A nanobody against a Cobetia PfkB family carbohydrate kinase

The starting design is a 120-residue nanobody that lays its CDR3 loop along the N-terminal strand of its target, a PfkB family carbohydrate kinase from Cobetia (possibly just one domain). All structures and binding effects here are computed, not measured, and may be mistaken.

Target: GVLWASPGAAMLRARPPRMQVVSTVCAGDTLLAAMLHGVLCQPDASPEDRKRILRHATALSAEAVTHPGPGNPLATTLKTLQQHTSIETLASADVETAGEPRQ

Starting nanobody: QVQLQESGGGLVQPGGSLRLSCAASGSDFEDLAMGWYRQAPGKQREQVATIAIGGGTRYADSVKGRFTISRDNAKNTVYLQMNSLKPEDTAVYYCNALLLFDHHYLLESWGQGTQVTVSS

Predicted structure:
Amino acid sequence: GVLWASPGAAMLRARPPRMQVVSTVCAGDTLLAAMLHGVLCQPDASPEDRKRILRHATALSAEAVTHPGPGNPLATTLKTLQQHTSIETLASADVETAGEPRQ
Amino acid sequence: QVQLQESGGGLVQPGGSLRLSCAASGSDFEDLAMGWYRQAPGKQREQVATIAIGGGTRYADSVKGRFTISRDNAKNTVYLQMNSLKPEDTAVYYCNALLLFDHHYLLESWGQGTQVTVSS
């Protein structure tokens, strides 16, 4: 799944449905572009708006792995992926940080 | 853990220029998407400019043609060149970063802000 940590907000975890992977090359850039767009439009997003932003970005990234290059997914495909993408709010004591970089 | 340090703010006359810098430590810039936001007294924080890992840029309509965002990966620094400054550009300018690790972890980080004042 995708974990989103930010200062002053609860950590969120998004879990997309399992996808048939063709290429992972664009998935990270797609996720970041969608997250930047969501944060740009709502810099002071409510907790529910942050869930919606992450759900949308995660669905776009999951769709991106199903083709070899940049895509323009059908609105119905994206809506279905969002519906099957779960969002969980994590408490500080429940945080798992496997792979988190340290300096 | 990513730390962001802004610099380059100050007092400038209308029509003048400033260059803001945001230095990131603790992460490779190639895994960063960064942006500049601003907040004027009594107003909501608004997006100014962003730059994605691939170098794609976006600007608020109010600054297009006057502001330029750029990055220097060797210095882990993102810049905002602000030309033709107007009194309405007066605000605290904040650097924001979004990092993706192992395709699974998003970390959002904000700088402490730098004051820009445009006044005659």

Numbering is sequential along each chain, not an antibody scheme. Binder H104, L106 and E108 form backbone hydrogen bonds with target L3 and A5, while other binder side chains cover a hydrophobic helical surface from target G28 to L40. Each variant is built on the incumbent, the best design so far. All changes are in the binder.

L106I/E108A alters two strand-pairing CDR3 residues. L106 touches target W4, L31 and M35, while E108 hydrogen-bonds to target W4, touches S6 and forms a salt bridge with R50. Can I order this variant without worrying about losing binding?

Result: No, predicted binding drops, and no reliable pose emerges. Alanine cannot form the salt bridge, and isoleucine's early branch may fit poorly, but their effects cannot be separated.

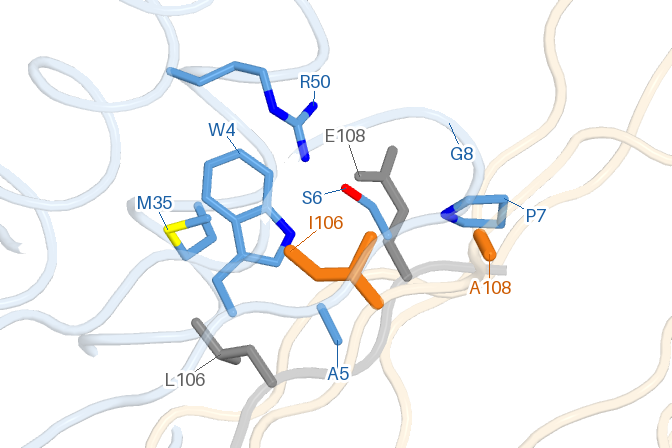
L106I/E108A overlaid on the earlier pose near target W4, M35 and R50, with old side chains gray, new ones orange and target residues blue. Each close-up shows one of several predicted models, with close polar atoms joined by dashes; some don't hold up in repeat predictions, and the text doesn't count them.

Y105P/E108V replaces the CDR3 tyrosine lying against target L3 and A5, and the glutamate paired with target R50. Should it go into the affinity-maturation round?

Result: No; it is predicted to undermine binding. Its placement is uncertain. Proline lacks a backbone NH and may distort the paired strand, while valine removes the charge.

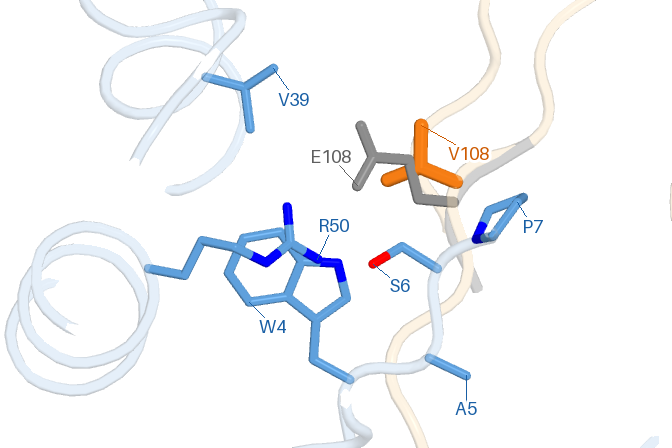
E108V on the earlier pose, near target W4, S6 and R50.

A33S/I53N changes CDR1's contact with target L36 and CDR2's contact with target L32. How would you characterise its effect?

Result: Unfavourable: modelled binding suffers, with no dependable docking. Both replacements are polar, which probably suits these leucines poorly.

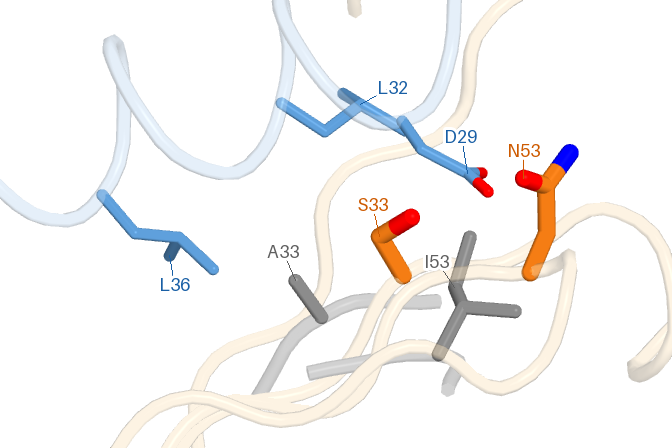
A33S/I53N beside target L32 and L36.

I53V/Y105N shortens the side chain against target L32 and removes the ring against target L3 and A5. Which binds more tightly, this variant or the incumbent?

Result: The incumbent, by prediction. The variant's position is unresolved, and both smaller residues plausibly bury less hydrophobic surface.

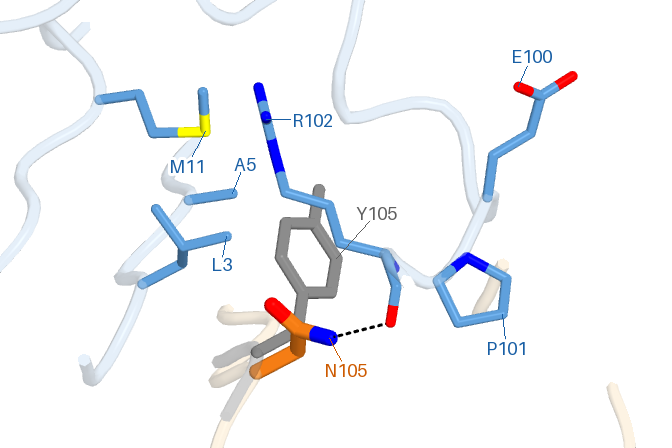
Y105N with target L3, A5 and M11.

L100A/Y105P changes the CDR3 leucine that meets target G28, L31 and L32, along with the tyrosine on the target strand. Do you mind my asking whether it reduces the binder's hold?

Result: Yes, the computed hold is reduced, and no clear arrangement appears. Alanine may leave a gap against the helix, besides any strain from proline.

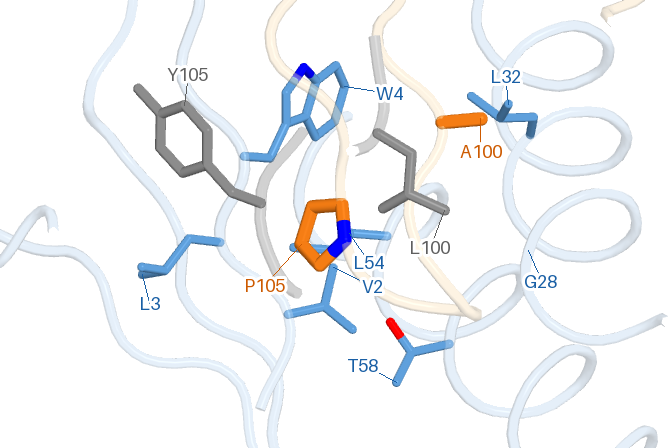
L100A/Y105P on the earlier pose, near target L3, G28 and L32.

D102Y/E108P replaces a CDR3 aspartate with no consistent target contact and the glutamate that bonds to target W4, A5 and R50. Does it confer improved recognition?

Result: No, predicted recognition worsens, without a trustworthy pose. Proline offers neither a charge nor a backbone NH, a likely cost; the tyrosine's part is unknown.

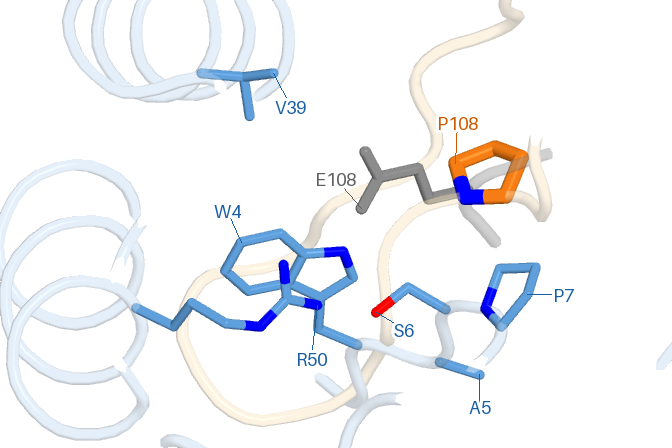
E108P on the earlier pose, near target W4, A5 and R50.

Y105N/E108F removes the ring beside target L3 and A5 and puts one in place of target R50's partner. Can I order it without risking binding?

Result: No, binding is expected to fall, and the complex is poorly defined. A ring at 108 apparently fails to make up for the lost tyrosine and carboxylate.

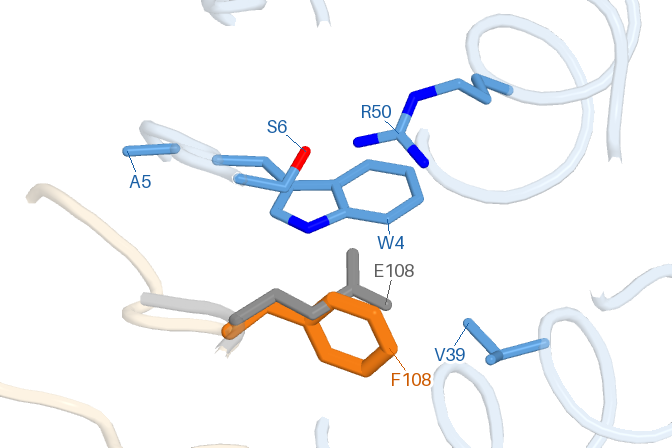
E108F on the earlier pose, near target W4, S6 and R50.

S27R/A33R puts arginines in CDR1, where S27 has no regular contact and A33 touches target L36. Does it belong in affinity maturation?

Result: No; it seems to weaken binding in the model, which finds no convincing placement. A long, charged side chain at 33 may crowd the hydrophobic helix.

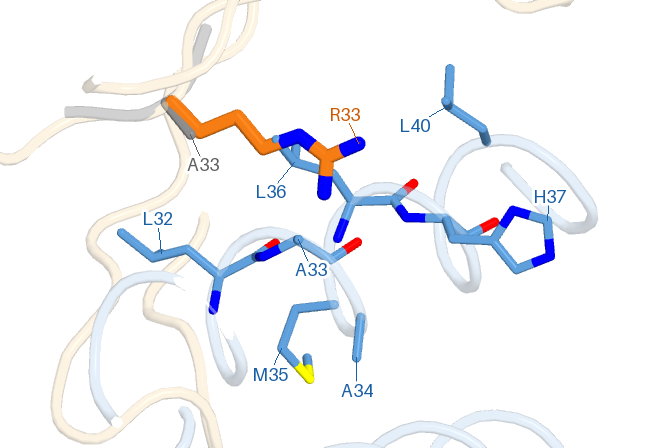
A33R on the earlier pose, near target L32, L36 and L40.

T50I/L107F enlarges CDR2's T50, which rests on target L40, and CDR3's L107, which only grazes target A5. What is its effect on binding?

Result: Unfavourable: predicted binding suffers, and the docking is uncertain. Extra hydrophobic bulk might seem suitable here, and the contacts do not explain the loss.

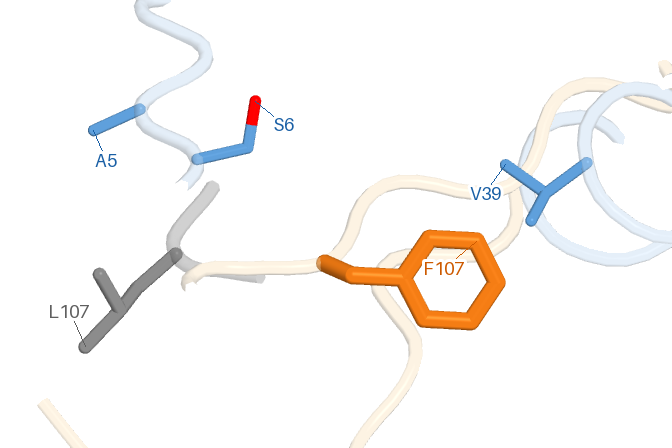
L107F on the earlier pose, near target A5, S6 and V39.

Y105P/E108R removes the tyrosine against target L3 and A5 and reverses the charge facing target R50. Does the variant or the incumbent bind more tightly?

Result: The incumbent is expected to. The variant has no settled pose. Two arginines could repel each other, though the proline may also be responsible.

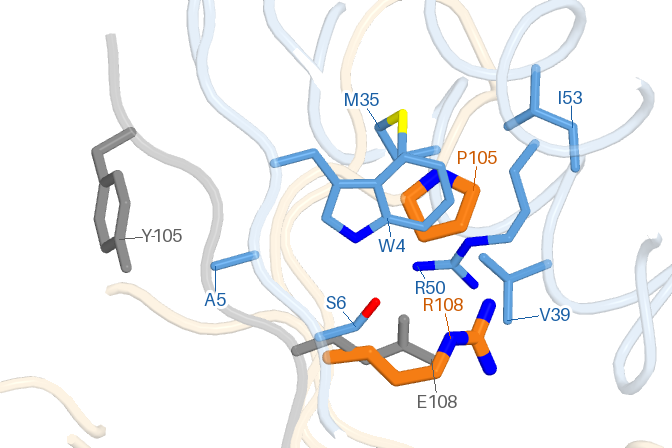
Y105P/E108R on the earlier pose, near target W4, A5 and R50.

L98M/Y105P changes CDR3's contact with target M35 and the tyrosine over target L3 and A5. May I ask whether this loosens the hold?

Result: Yes, the modelled hold loosens, leaving the orientation unclear. Methionine is a mild replacement, so suspicion falls on proline, which has lost in every pairing but is never tested alone.

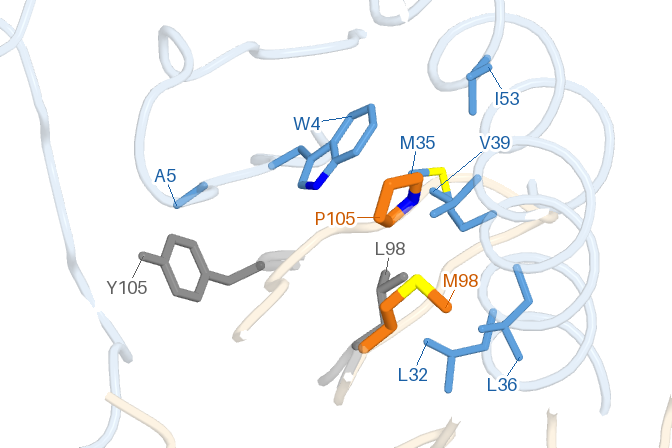
L98M/Y105P on the earlier pose, near target A5, M35 and L36.

L98Y/L106F makes two CDR3 leucines aromatic. L98 touches target M35, and L106 sits among target W4, L31 and M35. Does recognition improve?

Result: Yes, predicted recognition improves, and this variant becomes the incumbent. Y98 trades target M35 for L36 and V39. F106 keeps the backbone bonds to target L3 and A5, though without the leucine's side-chain contacts, and binder Y105 gains target M11. The rings may seat the loop better along the helix, but neither can be credited alone.

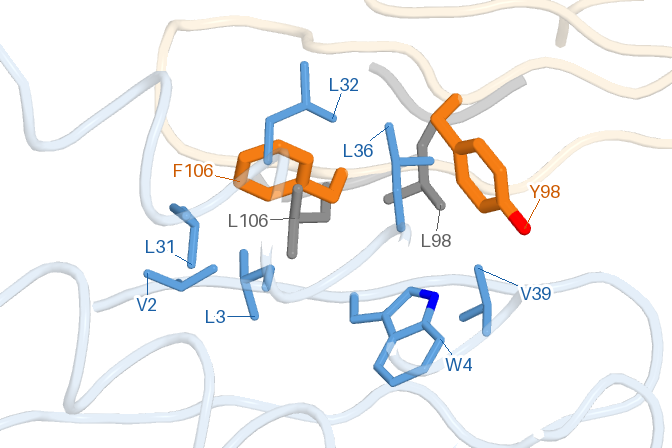
L98Y/L106F with target W4, L31, L36 and V39.

L32F/Y105F enlarges the binder's L32, a CDR1 residue touching the target's own L32, and strips the hydroxyl from Y105, now against target L3, A5 and M11. Is it safe to order without losing binding?

Result: No, predicted binding drops sharply, and no reliable pose remains. Crowding at 32 or loss of the polar group could matter, but the contacts do not settle it.

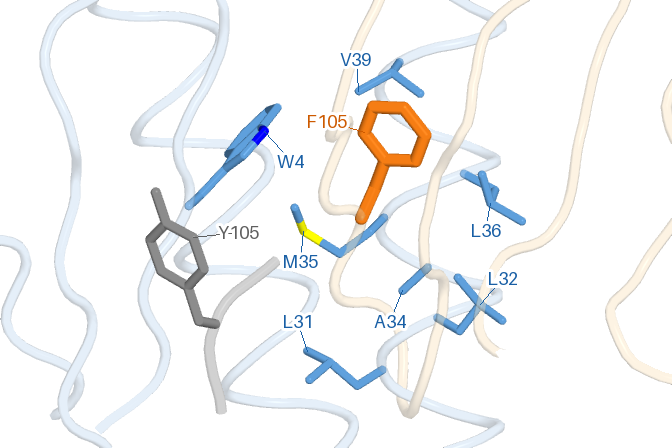
Y105F on the earlier pose, with target W4, L31 and M35.

F101Q/Y105W replaces CDR3's F101, which has no persistent contact in the incumbent, and enlarges the ring on target L3, A5 and M11. Should it enter affinity maturation?

Result: Yes; it is predicted to boost binding greatly and becomes the incumbent. Q101 touches target P101 and R102 and hydrogen-bonds to R102's backbone. W105 keeps target L3 and M11, leaves A5 and adds G99, E100 and P101. Binder L100 picks up target G28, and binder L107 reaches target P101. Together, the broad indole and polar amide seem to secure the target's C-terminal tail.

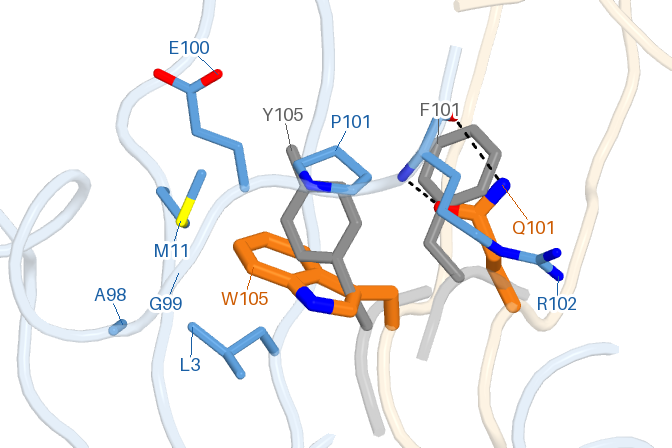
F101Q/Y105W with target L3, M11 and the G99 to R102 stretch.

A33P/S109R changes the alanine against target L36 and a CDR3 serine that just brushes target P7. How would you describe its effect?

Result: Strongly unfavourable: computed binding suffers greatly, with no credible docking. Proline may distort the backbone at 33, or arginine may be too bulky at the interface's edge.

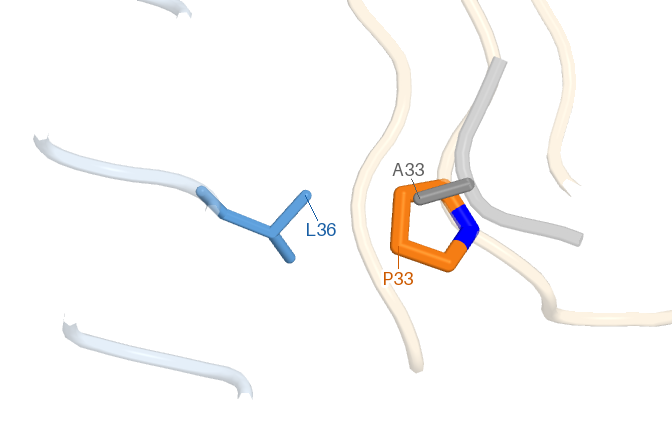
A33P on the earlier pose, beside target L36.

W105Y/F106L restores two starting residues. W105 spans target L3, M11 and the tail, while F106 now contacts target W4, M35 and L36. Which binds more tightly, variant or incumbent?

Result: The incumbent, by a wide predicted margin. The variant cannot be placed with confidence. Smaller side chains probably cover the tail and helix less well, and keeping Y98 and Q101 does not compensate.

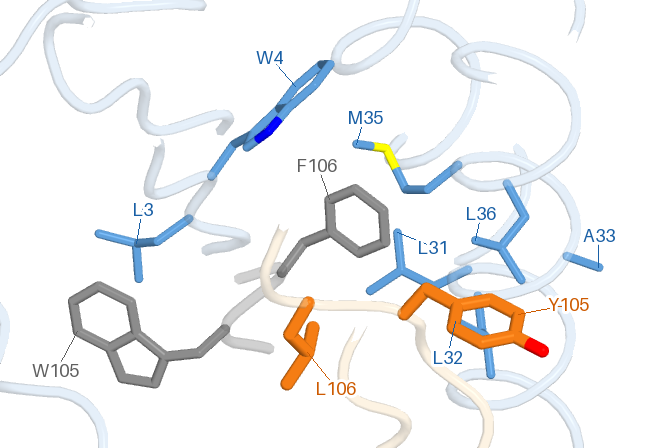
W105Y/F106L on the earlier pose, near target L3, W4, M35 and L36.

D102P/F106L replaces D102, which now forms a salt bridge with target R102, and the ring against target W4, M35 and L36. If I may ask, does it reduce the hold?

Result: Yes, the predicted hold is greatly reduced, and the pose shifts. P102 makes no lasting contact. L106 keeps its backbone bonds and target W4 and M35, but swaps L36 for V2. Binder Q101 loses its packing against target R102, and framework Y37 leaves target P43. New helix contacts, from binder A33 to target L32 and from binder Y37 and T50 to target L36, apparently cannot offset the looser tail and smaller side chain.

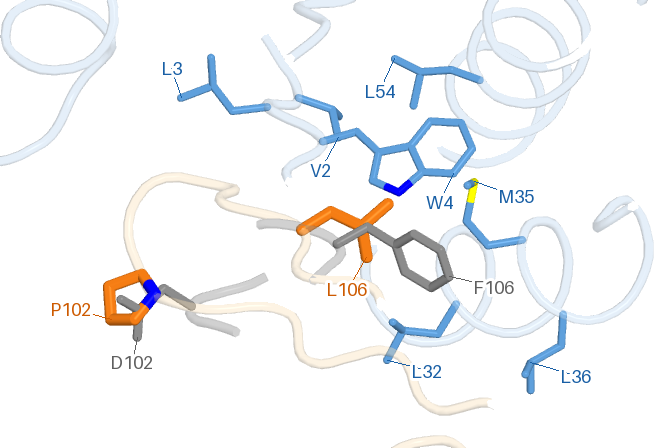
D102P/F106L with target V2, W4, M35 and L36.

F106M/E108N replaces the ring on target W4, M35 and L36 and the glutamate bonded to target W4, A5, S6 and R50. Does it improve recognition?

Result: No, modelled recognition worsens greatly, and the binding geometry is uncertain. Asparagine is shorter and uncharged, and flexible methionine may fill the ring's space poorly.

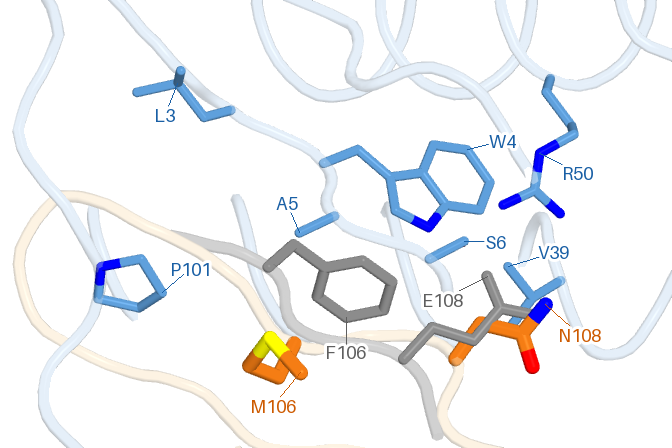
F106M/E108N on the earlier pose, near target W4, S6 and R50.

G26L/Y98K changes a CDR1 glycine that lightly touches target Q103 and the tyrosine covering target L36 and V39. Can I order it and count on keeping binding?

Result: No, predicted binding falls steeply, with no well-defined complex. Lysine would bring charge to a hydrophobic patch, and losing glycine may also strain CDR1.

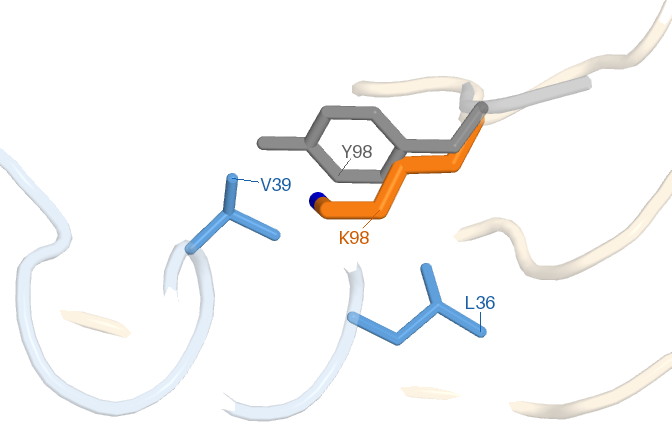
Y98K on the earlier pose, beside target L36 and V39.

The best design overall carries L98Y/F101Q/Y105W/L106F. It is predicted to bind far better than the start, with moderate confidence in its interface.

Final nanobody: QVQLQESGGGLVQPGGSLRLSCAASGSDFEDLAMGWYRQAPGKQREQVATIAIGGGTRYADSVKGRFTISRDNAKNTVYLQMNSLKPEDTAVYYCNAYLLQDHHWFLESWGQGTQVTVSS

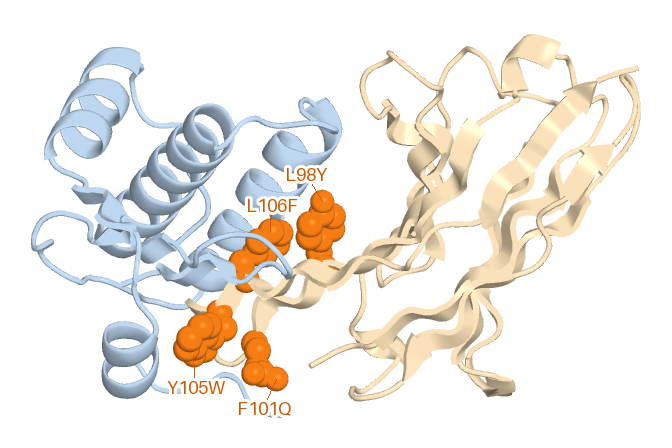
The final complex, with the target pale blue, the binder pale orange and the changed side chains as orange spheres.

The predictions favour a CDR3 that engages three parts of this target. Along the strand, binder 104, 106 and 108 pair with the backbone of target L3 and A5, and glutamate at 108 also reaches target W4, S6 and R50. On the helical surface, they favour aromatic Y98 and F106 with hydrophobic L100, supported by small A33 against target L36 and by T50 against target L40. At the tail, they favour broad W105 over target M11 and G99 to P101, with polar Q101 and acidic D102 meeting target R102.

They disfavour variants that replace E108, put proline at binder 33, 102, 105 or 108, bring polar or charged groups against the helix, or shrink the rings at 105 and 106. Because every variant carries two changes, these preferences are inferences from pairs.